A binder at this site has to cover exposed hydrophobic side chains while accommodating the acidic and basic residues right beside them. The target was a YokE-like PH domain-containing protein from Arcobacteraceae, possibly just one domain of it, and the site lay mostly on helices, with parts on a strand and loops. The binder was a nanobody (VHH). All structures and effects on binding described here were computed, not measured.

Target sequence: MKRTAFEKDSNSPLAELFLTVRDYVKICIGNNVIEKQNENTTTFFTKDGGYCYIKAYDEYIHIGWLRGKHLKDKYSLLSGTAKTIRGQKIVCFDKTTRETIRYYVEQTVMFLIEYNELKKIRNHIKNKIQLSL

Starting nanobody: QVQLVESGGGLVQAGGSLRLSCAASGFTVSSRKVGWYRQAPGKQRELVAAIFVSGDAYYADFVEGRFTISRGNAKNTVYLQMNSLSVEDTAVYYCATEEQYPGGTGETYWGQGTQVTVSS

Here is the predicted structure of the unmutated complex.
Amino acid sequence: MKRTAFEKDSNSPLAELFLTVRDYVKICIGNNVIEKQNENTTTFFTKDGGYCYIKAYDEYIHIGWLRGKHLKDKYSLLSGTAKTIRGQKIVCFDKTTRETIRYYVEQTVMFLIEYNELKKIRNHIKNKIQLSL
Amino acid sequence: QVQLVESGGGLVQAGGSLRLSCAASGFTVSSRKVGWYRQAPGKQRELVAAIFVSGDAYYADFVEGRFTISRGNAKNTVYLQMNSLSVEDTAVYYCATEEQYPGGTGETYWGQGTQVTVSS
């Protein structure tokens, strides 16, 4: 049976940092957080949508913000050229780092609220147009 | 099997201090996050403080520097030192940890709780 990414990362040289970052991300998202672990990723969701994944590398923990392109990046810590995902590198768990993680979680919350409300509005307009034809 | 047992609660005057203990069995307290929660009558259970695997601590905003979470690895116990207590701190205090399962599903294990009552 293949190991999960979580199992590999929690036994890596950065296991303490990985587990600490994982637990802090879950606290920031709140009681409704859903954690999914598979062979490739450890990923965090709520019923409103996806937040991020985490992964341990040799010298840092990587947080992949799933909505990263859409987040306000006031700390200039997000990198990458993927369609939506942006990465943040974590090398220590100090006060400043905790503030940045909380900030990007909060930005994801704001994005997901707006995204889901616009989706409801678009569906309502579609239904009214369809009924008037 | 994971078990958590709280102790150290009681009646204390406002401005006083208490030290809560969470004795753990079935896991090592340094191997998982351990959190202290509280629940006042008619309110939802809320996180007070947590100690991470790294030994770093998290405190809810309402703690305002008054509480300190720590662990004693030799006794496999997590502590909550509570200073400058006020009537608003009156609640049942629980410790908890999450058991990790493959696939991301985990159960939270709770102690039975210890009552803290702060009189004015």

Residues are numbered sequentially along each chain, not by an antibody scheme. Each step applied one or more edits to the running best, initially the starting nanobody, and was compared with it.

## Step 1: F52->L

The binder's F52, in CDR2, lay against target T20, D23, Y24, I27 and F93. With leucine there, the nanobody was predicted to bind far worse, and the edit was dropped. The variant had no reliable pose, so its contacts could not be read. Leucine is hydrophobic but smaller and not flat, and it probably could not span the patch that the ring had covered.

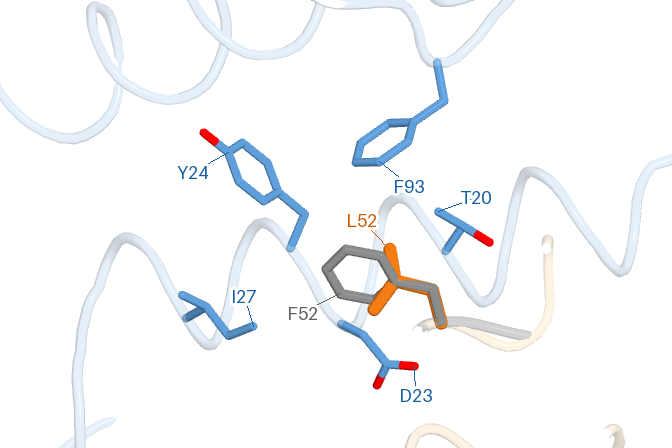
F52->L laid onto the earlier pose, with the old side chain in gray, the new one in orange and target T20, D23, Y24, I27 and F93 in blue. Here and below, any dashes link polar atoms that lie close in one sampled model; the text counts only contacts that most of the models share.

## Step 2: Q100->A + G103->E

In CDR3, Q100 rested on target F6, and G103 grazed target E35, K36 and Q37. Predicted affinity was much lower after the two edits, so the start remained the running best. The complex could not be placed with confidence. Alanine may have been too short to reach F6, or glutamate may have restricted the loop and brought negative charge near E35.

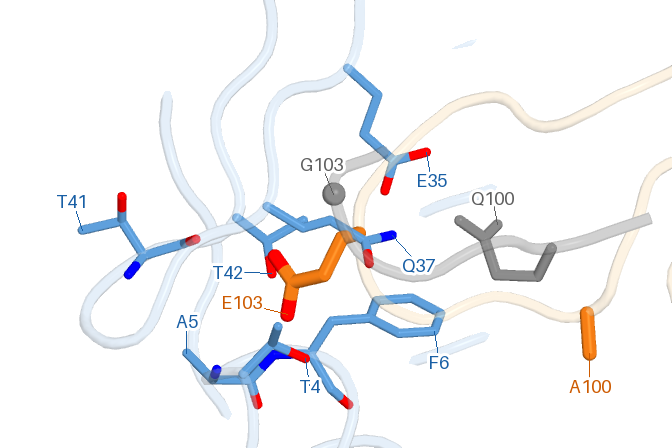
Q100->A + G103->E overlaid on the earlier pose, near target F6, E35 and Q37.

## Step 3: V53->F

V53 of CDR2 touched the target helix at E16 and L19. Phenylalanine was expected to hurt binding greatly and was not kept. No dependable pose emerged. A likely explanation is that the space against the helix fitted a compact side chain, and a ring would have pushed CDR2 away.

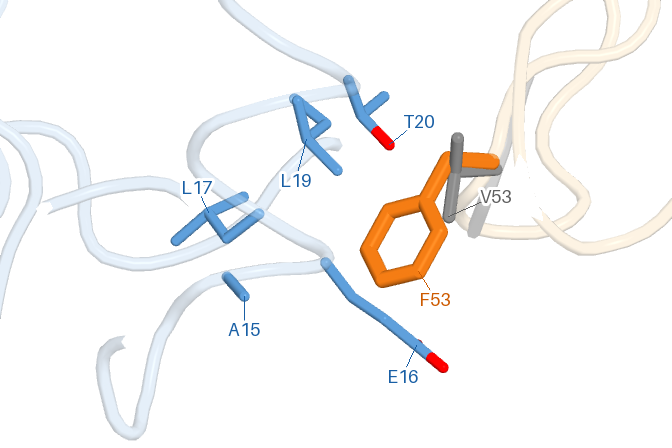
V53->F on the earlier pose, beside target E16, L19 and T20.

## Step 4: S54->N + P102->R

S54 in CDR2 sat against target T20 and hydrogen-bonded to it through both backbone and side chain, while P102 in CDR3 only brushed target Q37. This variant was predicted to bind better and became the running best.

N54 lay against target E16 and T20 without those hydrogen bonds, and the binder's new R102 had no consistent partner. Elsewhere, binder D61 gained a salt bridge to the target's own R102. Wider coverage by asparagine or the added bridge could have helped, but the gain could not be assigned to either edit.

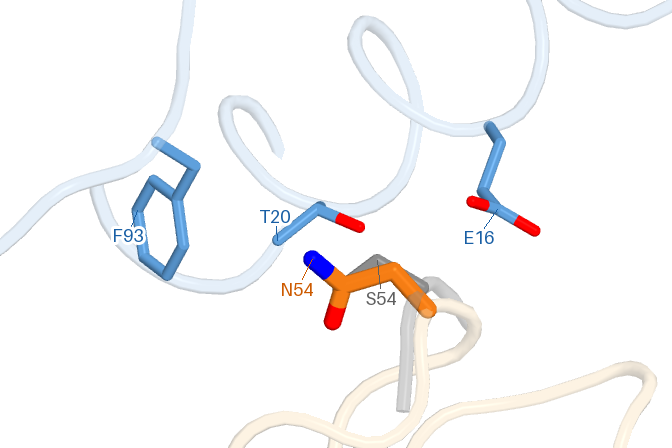
S54->N with target E16, T20 and F93.

## Step 5: D56->F + E98->Y

The binder's D56 (CDR2) leaned on target F93. Its E98 (CDR3) formed salt bridges with target R22 and K26, though it also lay near the like-charged target E35. Replacing both acids with aromatics made predicted affinity much lower, and neither edit was retained. There was no trustworthy pose to inspect. Tyrosine cannot make those salt bridges, a plausible cost, but added bulk at position 56 may also have mattered.

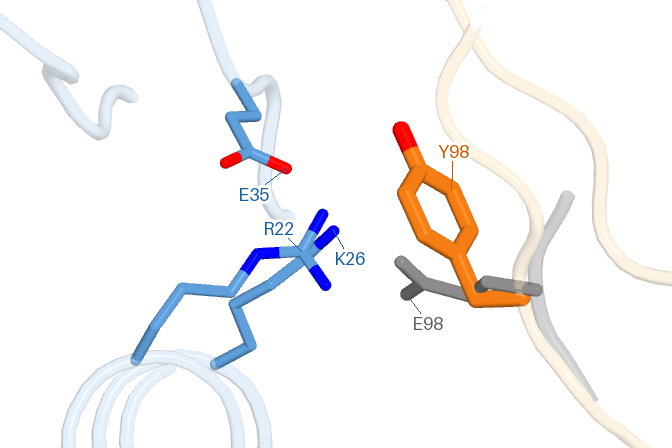
E98->Y superimposed on the earlier pose, with target R22, K26 and E35.

## Step 6: Y58->R

Y58 of CDR2 covered target Y24 and I27. The arginine variant was predicted to bind far worse and was set aside. Its placement was uncertain, but a flexible, charged side chain was probably a poor substitute for a ring on this aromatic and aliphatic surface.

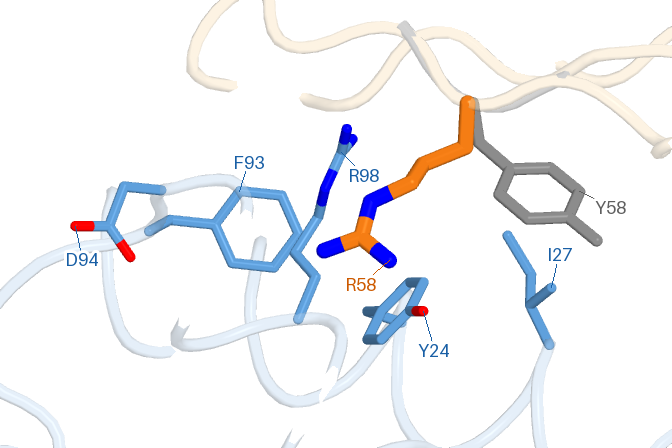
Y58->R on the earlier pose, among target Y24, I27, F93 and R98.

## Step 7: D56->G + G104->A

Binder D56 contacted target F93, and G104 in CDR3 skimmed target E35 and Q37. Together these edits were expected to hurt binding badly, leaving the running best unchanged. No reliable complex was obtained. Glycine at 56 removed the side chain next to F93, while alanine at 104 may have disfavored a backbone turn that glycine allowed.

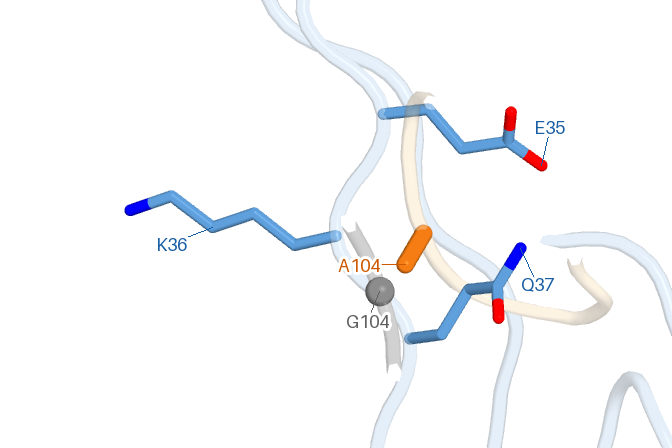
G104->A laid over the earlier pose, next to target E35, K36 and Q37.

## Step 8: A50->L + G103->L

Both binder residues made only faint contact, A50 in CDR2 with target I27 and G103 in CDR3 with target Q37. With two leucines, predicted affinity was far lower, and the pair was discarded. The variant found no well-defined pose. The loss of such light contacts hardly explained this, though either position may have lacked room for a larger residue.

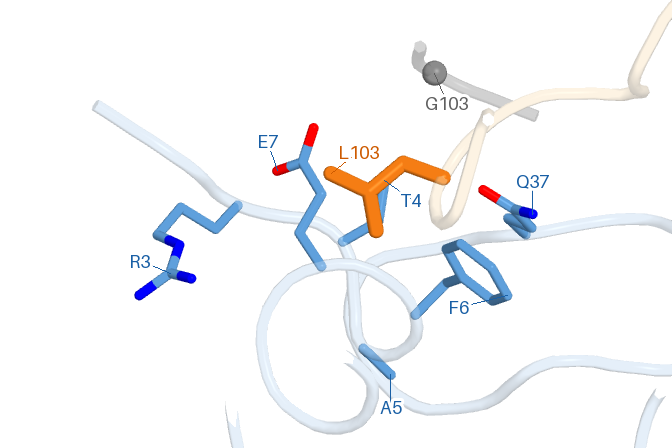
G103->L overlaid on the earlier pose, near target T4, F6, E7 and Q37.

## Step 9: D56->R + Y101->E

D56 of the binder lay on target F93, and Y101 in CDR3 just reached target F6. The edited nanobody was predicted to bind much worse and was not carried forward. Its contacts could not be assigned reliably. Arginine at 56 may have been repelled by nearby target K95 and R98, although the new charge in CDR3 could also have been responsible.

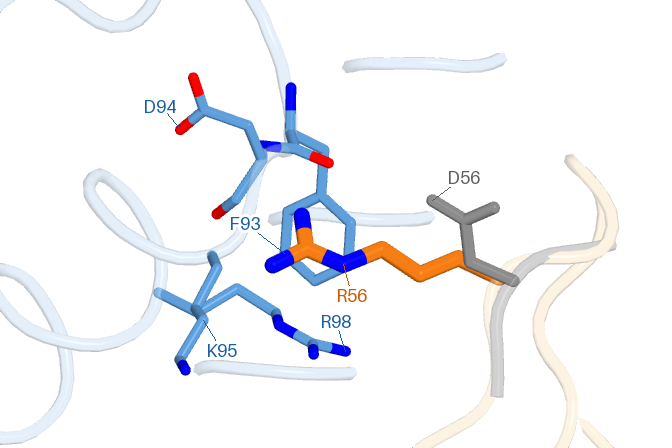
D56->R on the earlier pose, with target F93, D94, K95 and R98.

## Step 10: K33->M + N54->S

K33 in CDR1 lay against target D23 and I27, and N54 in CDR2 against target E16 and T20. The pair of edits was expected to help binding, and this variant took over as the running best.

M33 kept both of lysine's contacts. S54 still touched E16 and T20 and regained the backbone hydrogen bond to T20, while the bridge from binder D61 to target R102 disappeared. Lysine had formed no salt bridge with D23, so methionine may have offered similar packing without burying a charge beside I27. The restored hydrogen bond was another possible contributor.

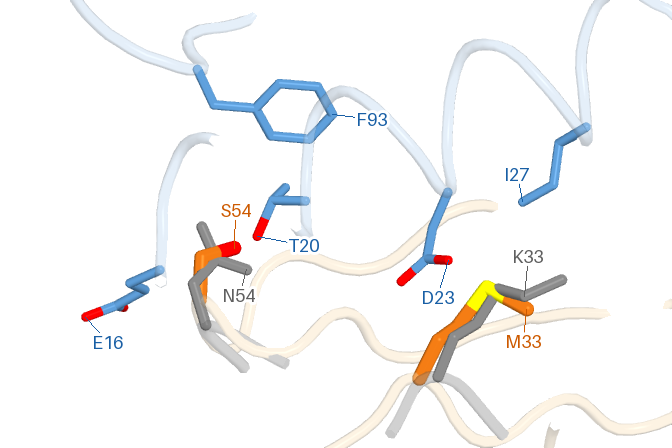
K33->M + N54->S with target E16, T20, D23, I27 and F93.

## Step 11: V53->H + R102->Y

V53 in CDR2 touched target E16 and L19. In the running best, the binder's R102 in CDR3 now reached target M1 and E7 and formed a salt bridge with E7. Predicted affinity was far lower with these edits, so both were dropped. No convincing pose was found. Histidine may have crowded the helix, as suspected for phenylalanine in step 3, and tyrosine gave up the charge that had paired with E7.

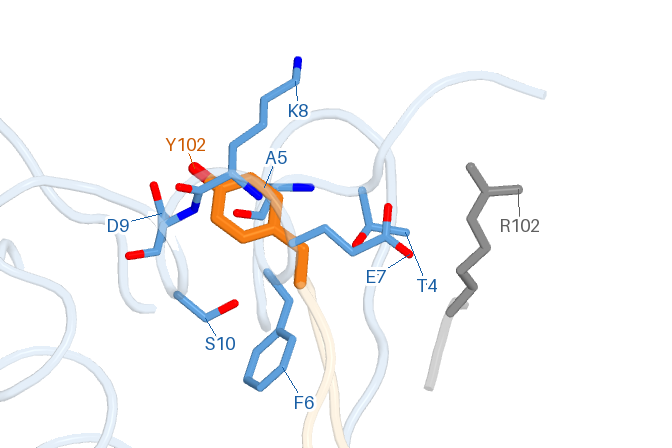
Binder R102->Y superimposed on the earlier pose, near target F6, E7 and K8.

## Step 12: S54->N + Y58->W

In CDR2, S54 contacted target E16 and T20, with a backbone hydrogen bond to T20, and Y58 rested on target Y24 and I27. The nanobody was predicted to bind better, and both edits entered the running best.

N54 and W58 kept the same neighbors, though the bond to T20 was lost. Binder A57 gained a backbone hydrogen bond to target R98, and binder Y101 settled against target E7. The larger ring plausibly covered Y24 and I27 more fully, which would fit the result with arginine in step 6, but tryptophan was not tested alone.

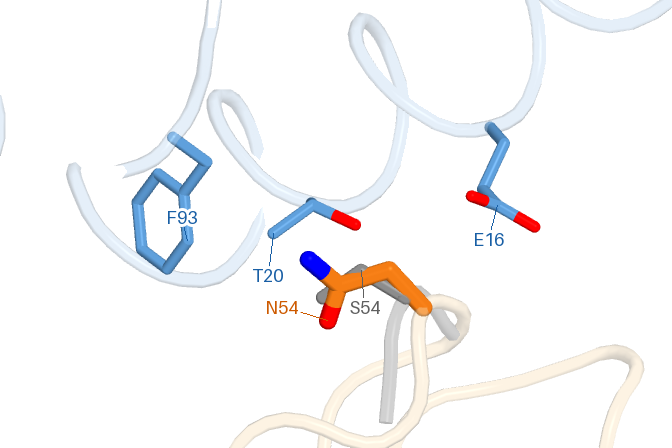
S54->N beside target E16, T20 and F93.

## Step 13: E98->W + Y101->N

Within CDR3, E98 still paired with target R22 and K26, and Y101 touched target E7. These edits were expected to hurt binding severely and were not adopted.

W98 lay on target D23, K26 and I27 without the salt bridges, and N101 barely reached target Q37. Binder E99 and G103 gained backbone hydrogen bonds to target R22 and Q37, respectively. In CDR2, however, V53 left target L19, N54 left target T20, and A57 lost its bond to target R98. The new contacts apparently could not make up for the lost charge pairs and a disturbed CDR2.

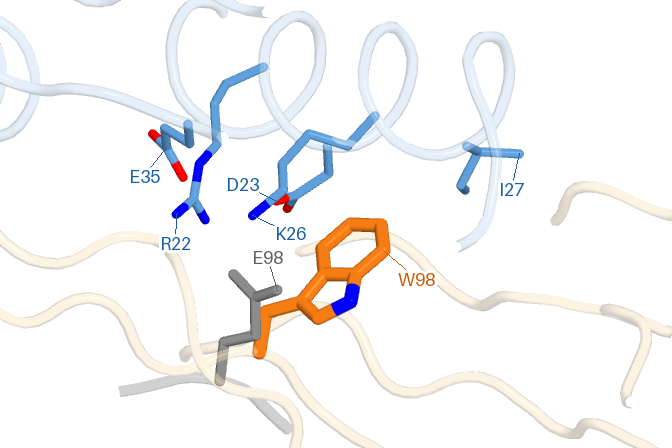
E98->W among target R22, D23, K26, I27 and E35.

## Step 14: G106->T

G106 in CDR3 had no lasting contact with the target. Predicted affinity was higher with threonine, making this the running best. T106 lightly touched target R22, E35 and Q37, binder Q100 gained a hydrogen bond to Q37, and binder Y101 left target E7. Since its own contacts were faint, threonine may have acted by steadying the loop and positioning Q100.

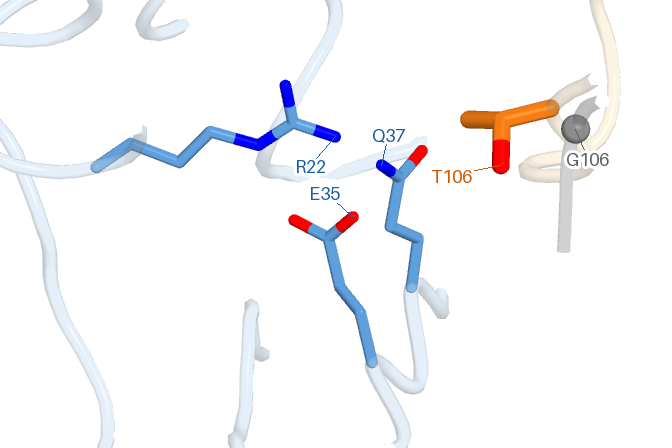
G106->T with target R22, E35 and Q37.

## Step 15: F52->L + Q100->L

F52 in CDR2 spanned target T20, D23, Y24, I27 and F93, while Q100 in CDR3 lay on target F6 and hydrogen-bonded to target Q37. The double leucine variant was predicted to bind worse, so the running best stood.

L52 retained only T20 and F93, and L100 kept F6 but lost the hydrogen bond. Binder D56 and W58 parted from target F93 and Y24, respectively, and binder E98 came near the like-charged target D23. Binder V53 gained contact with target E16, and binder N54 a backbone hydrogen bond to T20. Leucine's smaller footprint agreed with step 1, though the lost bond to Q37 may have added to the cost.

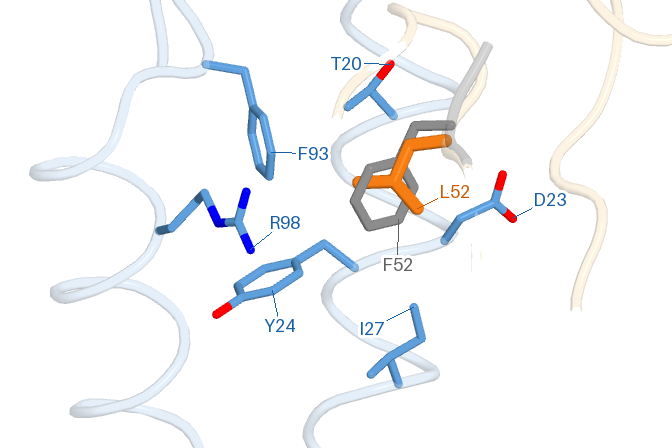
F52->L with target T20, D23, Y24, I27, F93 and R98.

## The overall best

The design from step 14 ranked highest. It differed from the start by K33->M + S54->N + Y58->W + P102->R + G106->T, was predicted to bind far better than the start, and had a confidently modelled interface.

Final nanobody: QVQLVESGGGLVQAGGSLRLSCAASGFTVSSRMVGWYRQAPGKQRELVAAIFVNGDAWYADFVEGRFTISRGNAKNTVYLQMNSLSVEDTAVYYCATEEQYRGGTTETYWGQGTQVTVSS

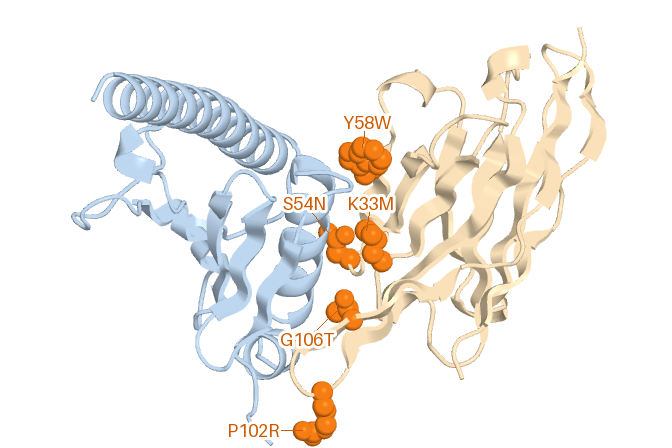
The whole final complex, with the target in pale blue, the binder in pale orange and the side chains that differ from the start as orange spheres.

## What this target wants from a binder

The predictions favored an aromatic core over target Y24, I27 and F93, supplied by binder F52 and W58. Single edits to leucine at 52 or arginine at 58 both lowered predicted affinity sharply. Around that core, the best design had nonpolar M33 and framework L47 against target I27, and a compact V53 against target L19. Binder position 54 accepted serine or asparagine beside target E16 and T20, with no clear preference, since swaps in both directions appeared in improved pairs.

For the polar parts of the site, the predictions favored an acid at binder 98 facing target R22 and K26, and glutamine at 100 reaching target F6 and Q37. Threonine at binder 106 was the only favorable edit tested alone.

The predictions argued against removing the rings at binder 52 and 58 or adding one at 53. Every variant that replaced binder D56, E98 or Q100, or enlarged A50, G103 or G104, was also predicted to bind worse, although those warnings rested entirely on paired edits.